The target is the N-terminal domain of a resolvase from the Terrabacteria group.

Target sequence: MPRIRQITPGVTQLKRKKRVAAYARVSEECEVLLHSLSAQVSYYSTLIQNNPEWEYAGVYVDQGITGTSTAHRDGFNRLVADCNAGKIDMVLVKSISRFARDTVDCLNTTRHLKNLGIAVYFEREKINSLV

Starting minibinder sequence: SIQEILEELSLKELKQYLRILKILVREQAEENAGDEELVARILRDGNPVFERFEEQIRKVENQ

All structures and binding effects here are computed estimates that experiments would need to confirm.

The binder bearing Ile20 to Val is predicted to underperform the starting design. Both side chains, on the binder's second helix, rest against the target's Ile96 and Ile127, but valine is one carbon shorter and probably fills this hydrophobic spot less well. The binder's Tyr17 also loses contact with the target's Thr110. The starting design remains the current lead.

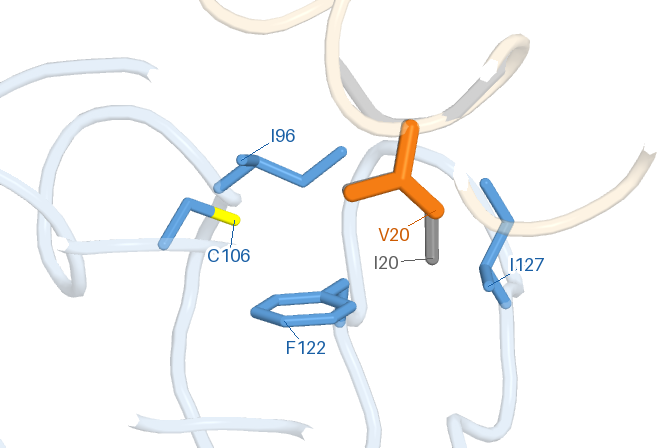
Ile20 to Val beside the target's Ile96, Cys106, Phe122 and Ile127, with the old side chain gray, the new one orange and target residues blue. Throughout, dashed lines are the polar contacts of just the one model drawn; a bond that most other predictions lack is treated as absent in the text.

The Asn32 to Met variant shows sharply reduced predicted binding. Asn32, further along the second helix, has no stable contact with the target, yet with methionine the binder cannot be placed reliably. The contacts do not explain this loss, and Asn32 stays.

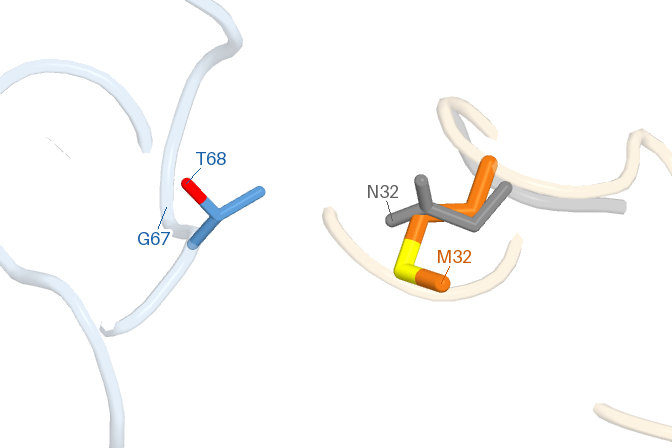
Asn32 to Met, with the target's Gly67 and Thr68.

Swapping Leu24 to Ala is expected to leave a much weaker binder. Leucine reaches from the second helix to the target's Ile96, Ser97, Ala100, Asp102, Thr103 and Cys106, whereas the alanine design has no dependable binding position. A lone methyl group probably leaves too much of this pocket empty, so leucine is kept.

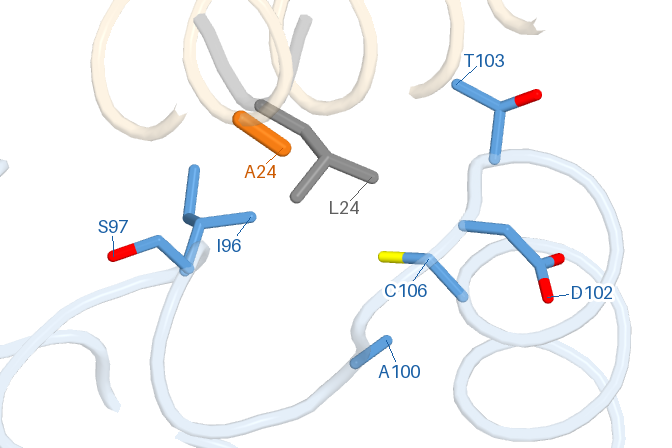
Leu24 to Ala among the target's Ile96, Ser97, Ala100, Asp102, Thr103 and Cys106.

With Glu27 to Tyr, predicted affinity decreases. This second-helix glutamate hydrogen bonds to the side chain and backbone of the target's Ser97 and forms a salt bridge with its Arg124, though it sits near the like-charged Glu125. Tyrosine lies against all three and hydrogen bonds to Glu125, but the bonds to Ser97 disappear, including one from the binder's Glu31. Their loss may outweigh the added packing, and the current lead stands.

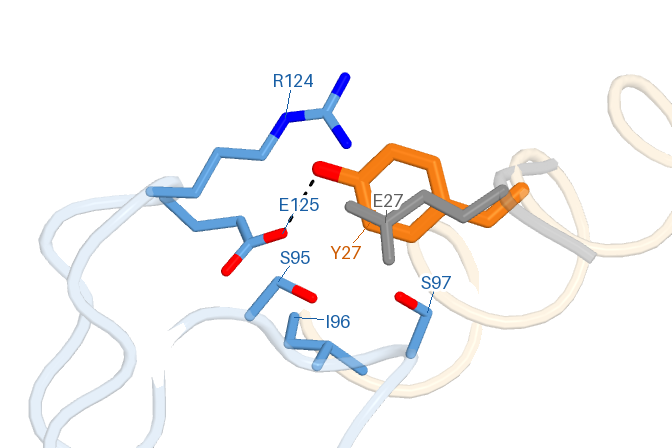
Glu27 to Tyr, with the target's Ser95, Ile96, Ser97, Arg124 and Glu125.

The binder bearing Glu27 to Gln is predicted to outperform the current lead. Glutamine gives up the salt bridge to the target's Arg124 but, unlike tyrosine, keeps both hydrogen bonds to Ser97. Its neutral amide can also donate a hydrogen bond to the target's Glu125, turning a likely repulsion into an attraction. That trade plausibly explains the gain, and this design becomes the current lead.

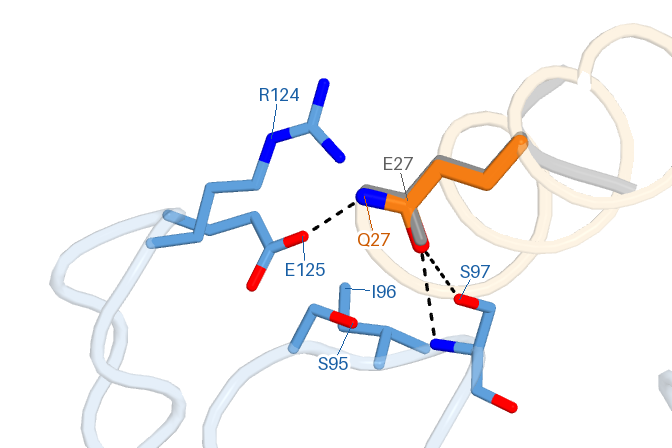
Glu27 to Gln, with the target's Ser95, Ile96, Ser97, Arg124 and Glu125.

The Leu24 to Phe variant shows reduced binding in the model. In the current lead, leucine touches the target's Ile96, Ser97, Asp102 and Cys106, and the ring extends this to Ala100 and Thr103. Neighboring contacts shift, and the binder's Ile2 loses the target's Leu107. Taken with the alanine result, this suggests a pocket sized for leucine, where more contacts need not mean a better fit. Leu24 stays.

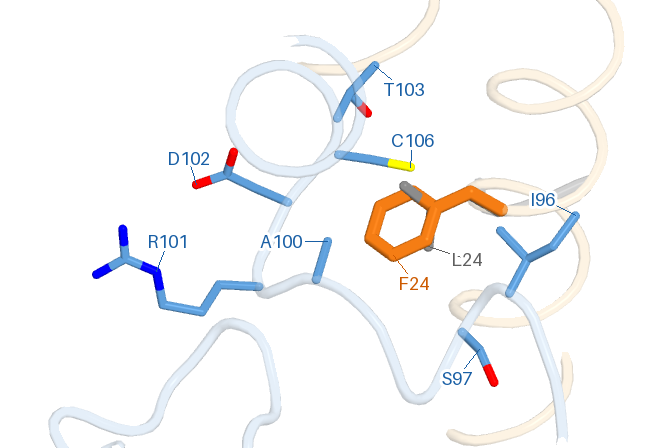
Leu24 to Phe among the target's Ile96, Ser97, Ala100, Arg101, Asp102, Thr103 and Cys106.

Changing Glu31 to Gly is expected to weaken binding greatly. Glutamate hydrogen bonds to the target's Ser97, while the glycine design has no reliably modelled complex. Glycine removes that bond and also tends to destabilize helices, so either effect could be responsible. Glu31 is retained.

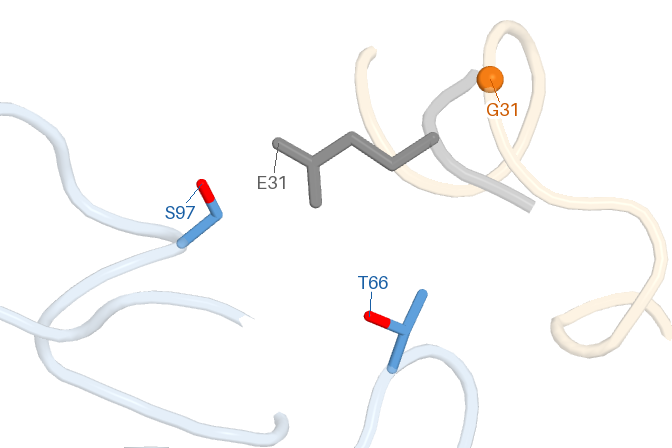
Glu31 to Gly, with the target's Thr66 and Ser97.

With Leu9 to Ile, predicted affinity is maintained. Both residues only graze the target's Arg111 from the loop between the binder's first two helices, so reshaping this hydrophobic side chain seems to matter little. The current lead is unchanged.

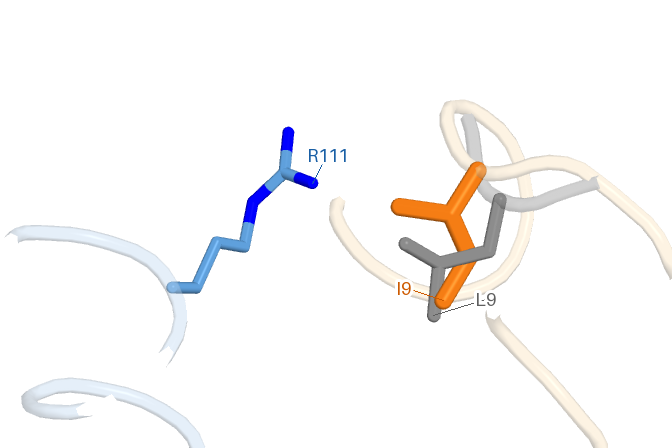
Leu9 to Ile, with the target's Arg111.

The binder bearing Leu9 to His and Lys12 to Glu is predicted to fall far behind the current lead. Histidine makes fuller contact with the target's Arg111, while glutamate, early in the second helix, loses lysine's faint contact with the target's Val131. The binder's Ile2 and Tyr17 also lose their packing against the target's Leu107 and Arg111, respectively. The damage cannot be assigned to either substitution alone, and neither is kept.

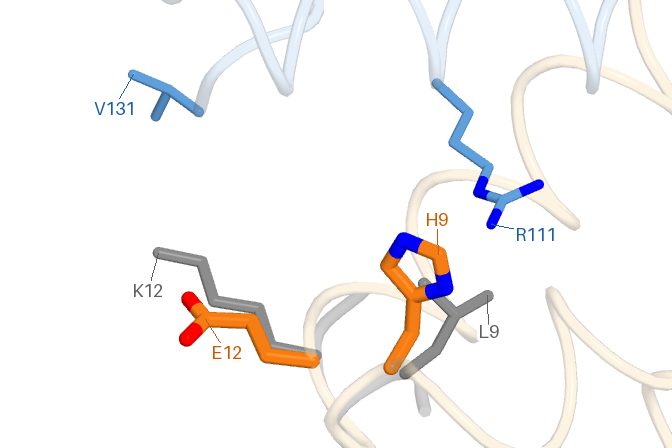
Leu9 to His and Lys12 to Glu, with the target's Arg111 and Val131.

The Glu13 to Phe variant shows improved predicted binding. Near the start of the second helix, a salt bridge to the target's Lys114 gives way to a ring lying against both Lys114 and Leu130. Lysine has a long hydrocarbon stem, and covering it together with a leucine may be worth more than a charge pair that competes with water. This design is now the current lead.

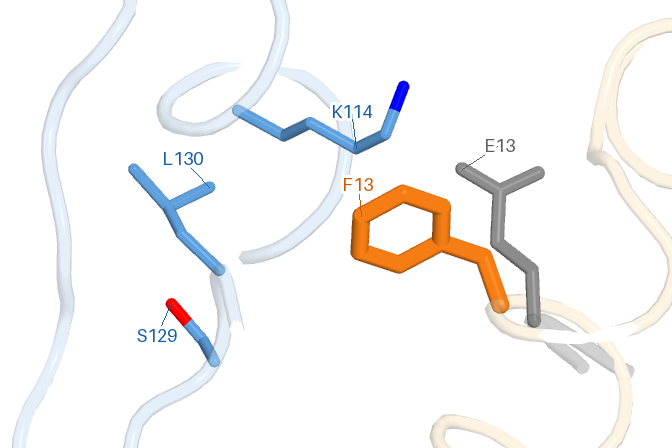
Glu13 to Phe, with the target's Lys114, Ser129 and Leu130.

Swapping Gln16 to Asn is expected to leave an equally good binder. From the second helix, glutamine hydrogen bonds to the backbone of the target's Asn128 and Val131 and touches Ser129. The shorter amide bonds to the backbone of all three, apparently doing much the same job. The current lead keeps Gln16.

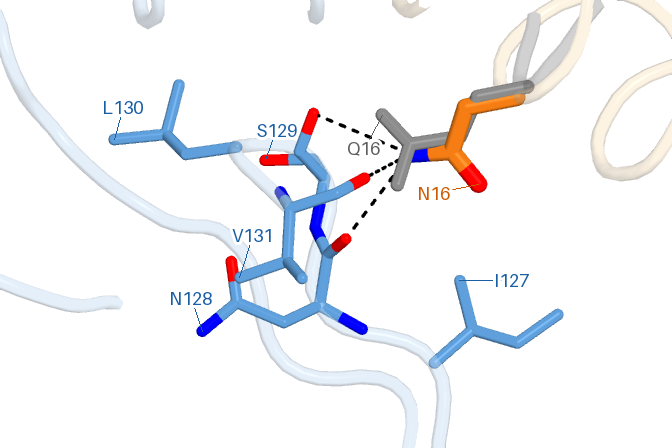
Gln16 to Asn, with the target's Ile127, Asn128, Ser129, Leu130 and Val131.

With Leu21 to Phe, predicted affinity drops steeply. This second-helix leucine sits against Thr103 and Cys106 on a target helix. Phenylalanine trades Thr103 for Leu107, and Phe53, on the binder's third helix, loses its own contact with Leu107. The larger ring may crowd a closely fitted patch, and leucine stays.

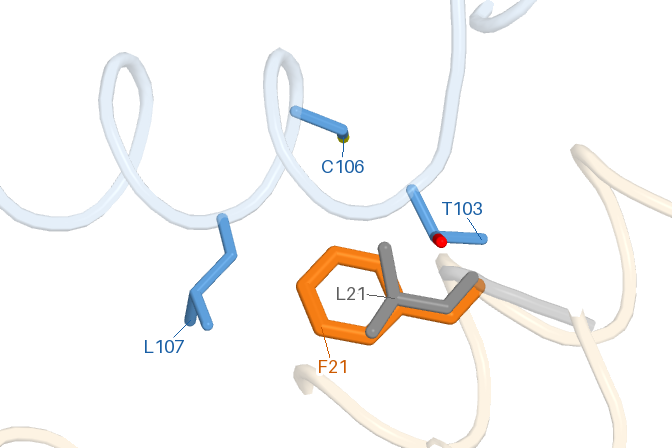
Leu21 to Phe, with the target's Thr103, Cys106 and Leu107.

The binder bearing Glu8 to Arg is predicted to perform like the current lead. The substitution, on the first helix, replaces a salt bridge to the target's Arg111 with two neighboring positive charges. Tolerance of this reversal suggests that the bridge contributes little, perhaps because water screens it. The substitution is not carried forward.

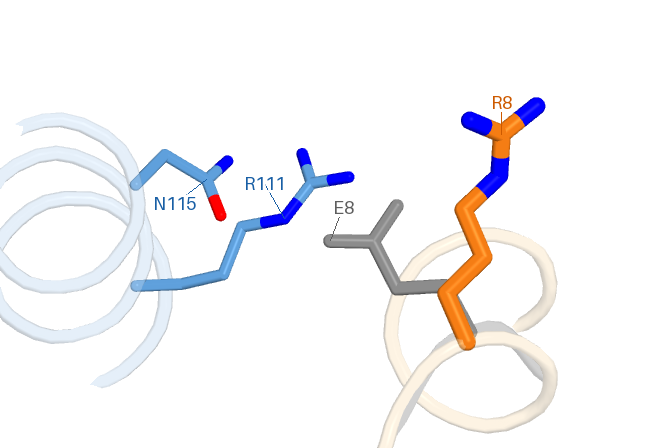
Glu8 to Arg, with the target's Arg111 and Asn115.

The Phe13 to Tyr variant shows essentially unchanged predicted binding. The ring still covers the target's Lys114 and Leu130, and both tyrosine and the binder's Lys12 now hydrogen bond to the Leu130 backbone. Those bonds may only repay the cost of displacing water, leaving ring packing as the main contribution. The current lead keeps Phe13.

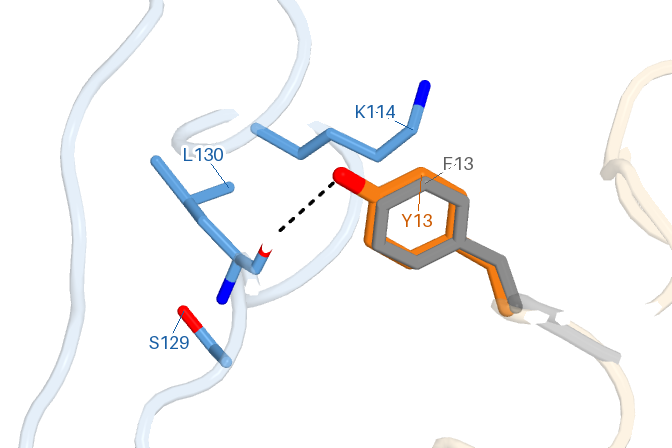
Phe13 to Tyr, with the target's Lys114, Ser129 and Leu130.

Introducing Gln16 to Phe and Gln28 to Glu is expected to leave a far weaker binder. The two glutamines hydrogen bond to the target's backbone, Gln16 at Asn128 and Val131 and Gln28 at Arg101, and without them no trustworthy complex emerges. Neither new side chain can donate a hydrogen bond, which may matter, but their effects cannot be separated. Both are discarded.

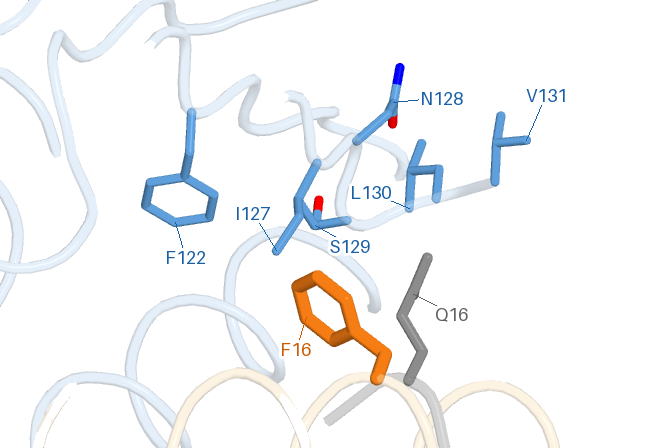
Gln16 to Phe, with the target's Phe122, Ile127, Asn128, Ser129, Leu130 and Val131.

With Tyr17 to His, predicted affinity falls sharply. Tyrosine, on the second helix, spans the target's Leu107, Thr110 and Arg111. Histidine keeps Leu107 and hydrogen bonds to Thr110 but no longer reaches Arg111. The smaller, more polar ring probably covers this surface too poorly, so Tyr17 remains.

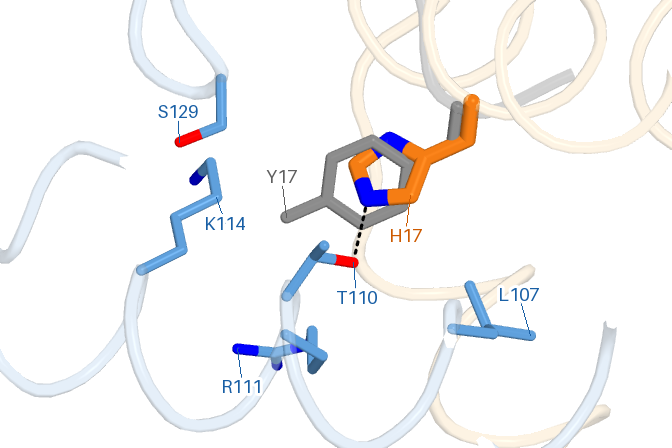
Tyr17 to His, with the target's Leu107, Thr110, Arg111, Lys114 and Ser129.

The binder bearing Phe13 to Tyr and Gln16 to His is predicted to outperform the current lead. Tyrosine keeps the target's Lys114 and Leu130 and adds packing and a backbone hydrogen bond at Val131. Histidine retains the bond to the target's Asn128 backbone and the Ser129 contact, and rests against Val131 instead of bonding to it. The binder's Tyr17 gains a bond to the target's Thr110 backbone, and its Ile20 reaches the target's Phe122. Since Tyr13 alone made little difference, the gain probably comes from histidine or from the pairing. Both substitutions are kept.

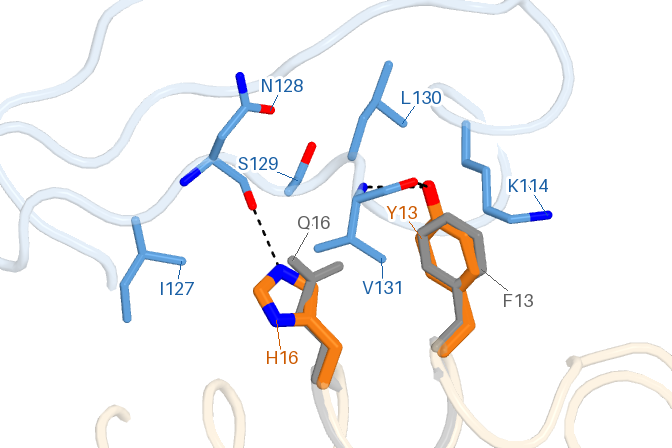
Phe13 to Tyr and Gln16 to His, with the target's Lys114, Ile127, Asn128, Ser129, Leu130 and Val131.

This last design is the best overall and is predicted to bind far better than the start, through a confidently modelled interface. It carries Glu13 to Tyr, Gln16 to His and Glu27 to Gln.

Final sequence: SIQEILEELSLKYLKHYLRILKILVRQQAEENAGDEELVARILRDGNPVFERFEEQIRKVENQ

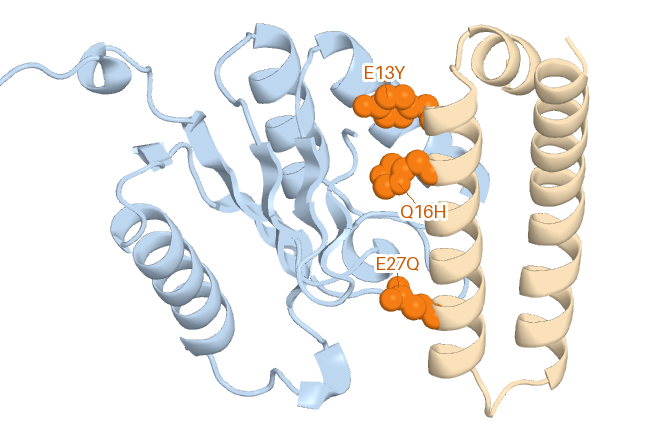
The whole final complex, with the target pale blue, the binder pale orange and side chains that differ from the start as orange spheres.

The predictions favor a binder whose second helix carries the interface with closely fitted nonpolar side chains: Ile20 against the target's Ile96, Phe122 and Ile127, Leu21 against Thr103 and Cys106, and Leu24 between Ile96 and Cys106. They favor large aromatic rings at binder position 17, over the target's Leu107, Thr110 and Arg111, and at position 13, over Lys114 and Leu130.

Around this core, they favor hydrogen bonding: neutral Gln27 linking the target's Ser97 and Glu125, Glu31 on Ser97, and a polar residue at binder position 16 facing the Asn128 backbone, best as histidine alongside Tyr13. Gln28 and Asn32 are safest left alone, while the binder's salt bridges to Arg111, Lys114 and Arg124 appear dispensable. The changes to avoid are smaller side chains at binder positions 17, 20 and 24, bulky rings at 21, 24 and 27, glycine at 31, and a negative charge beside the target's Glu125.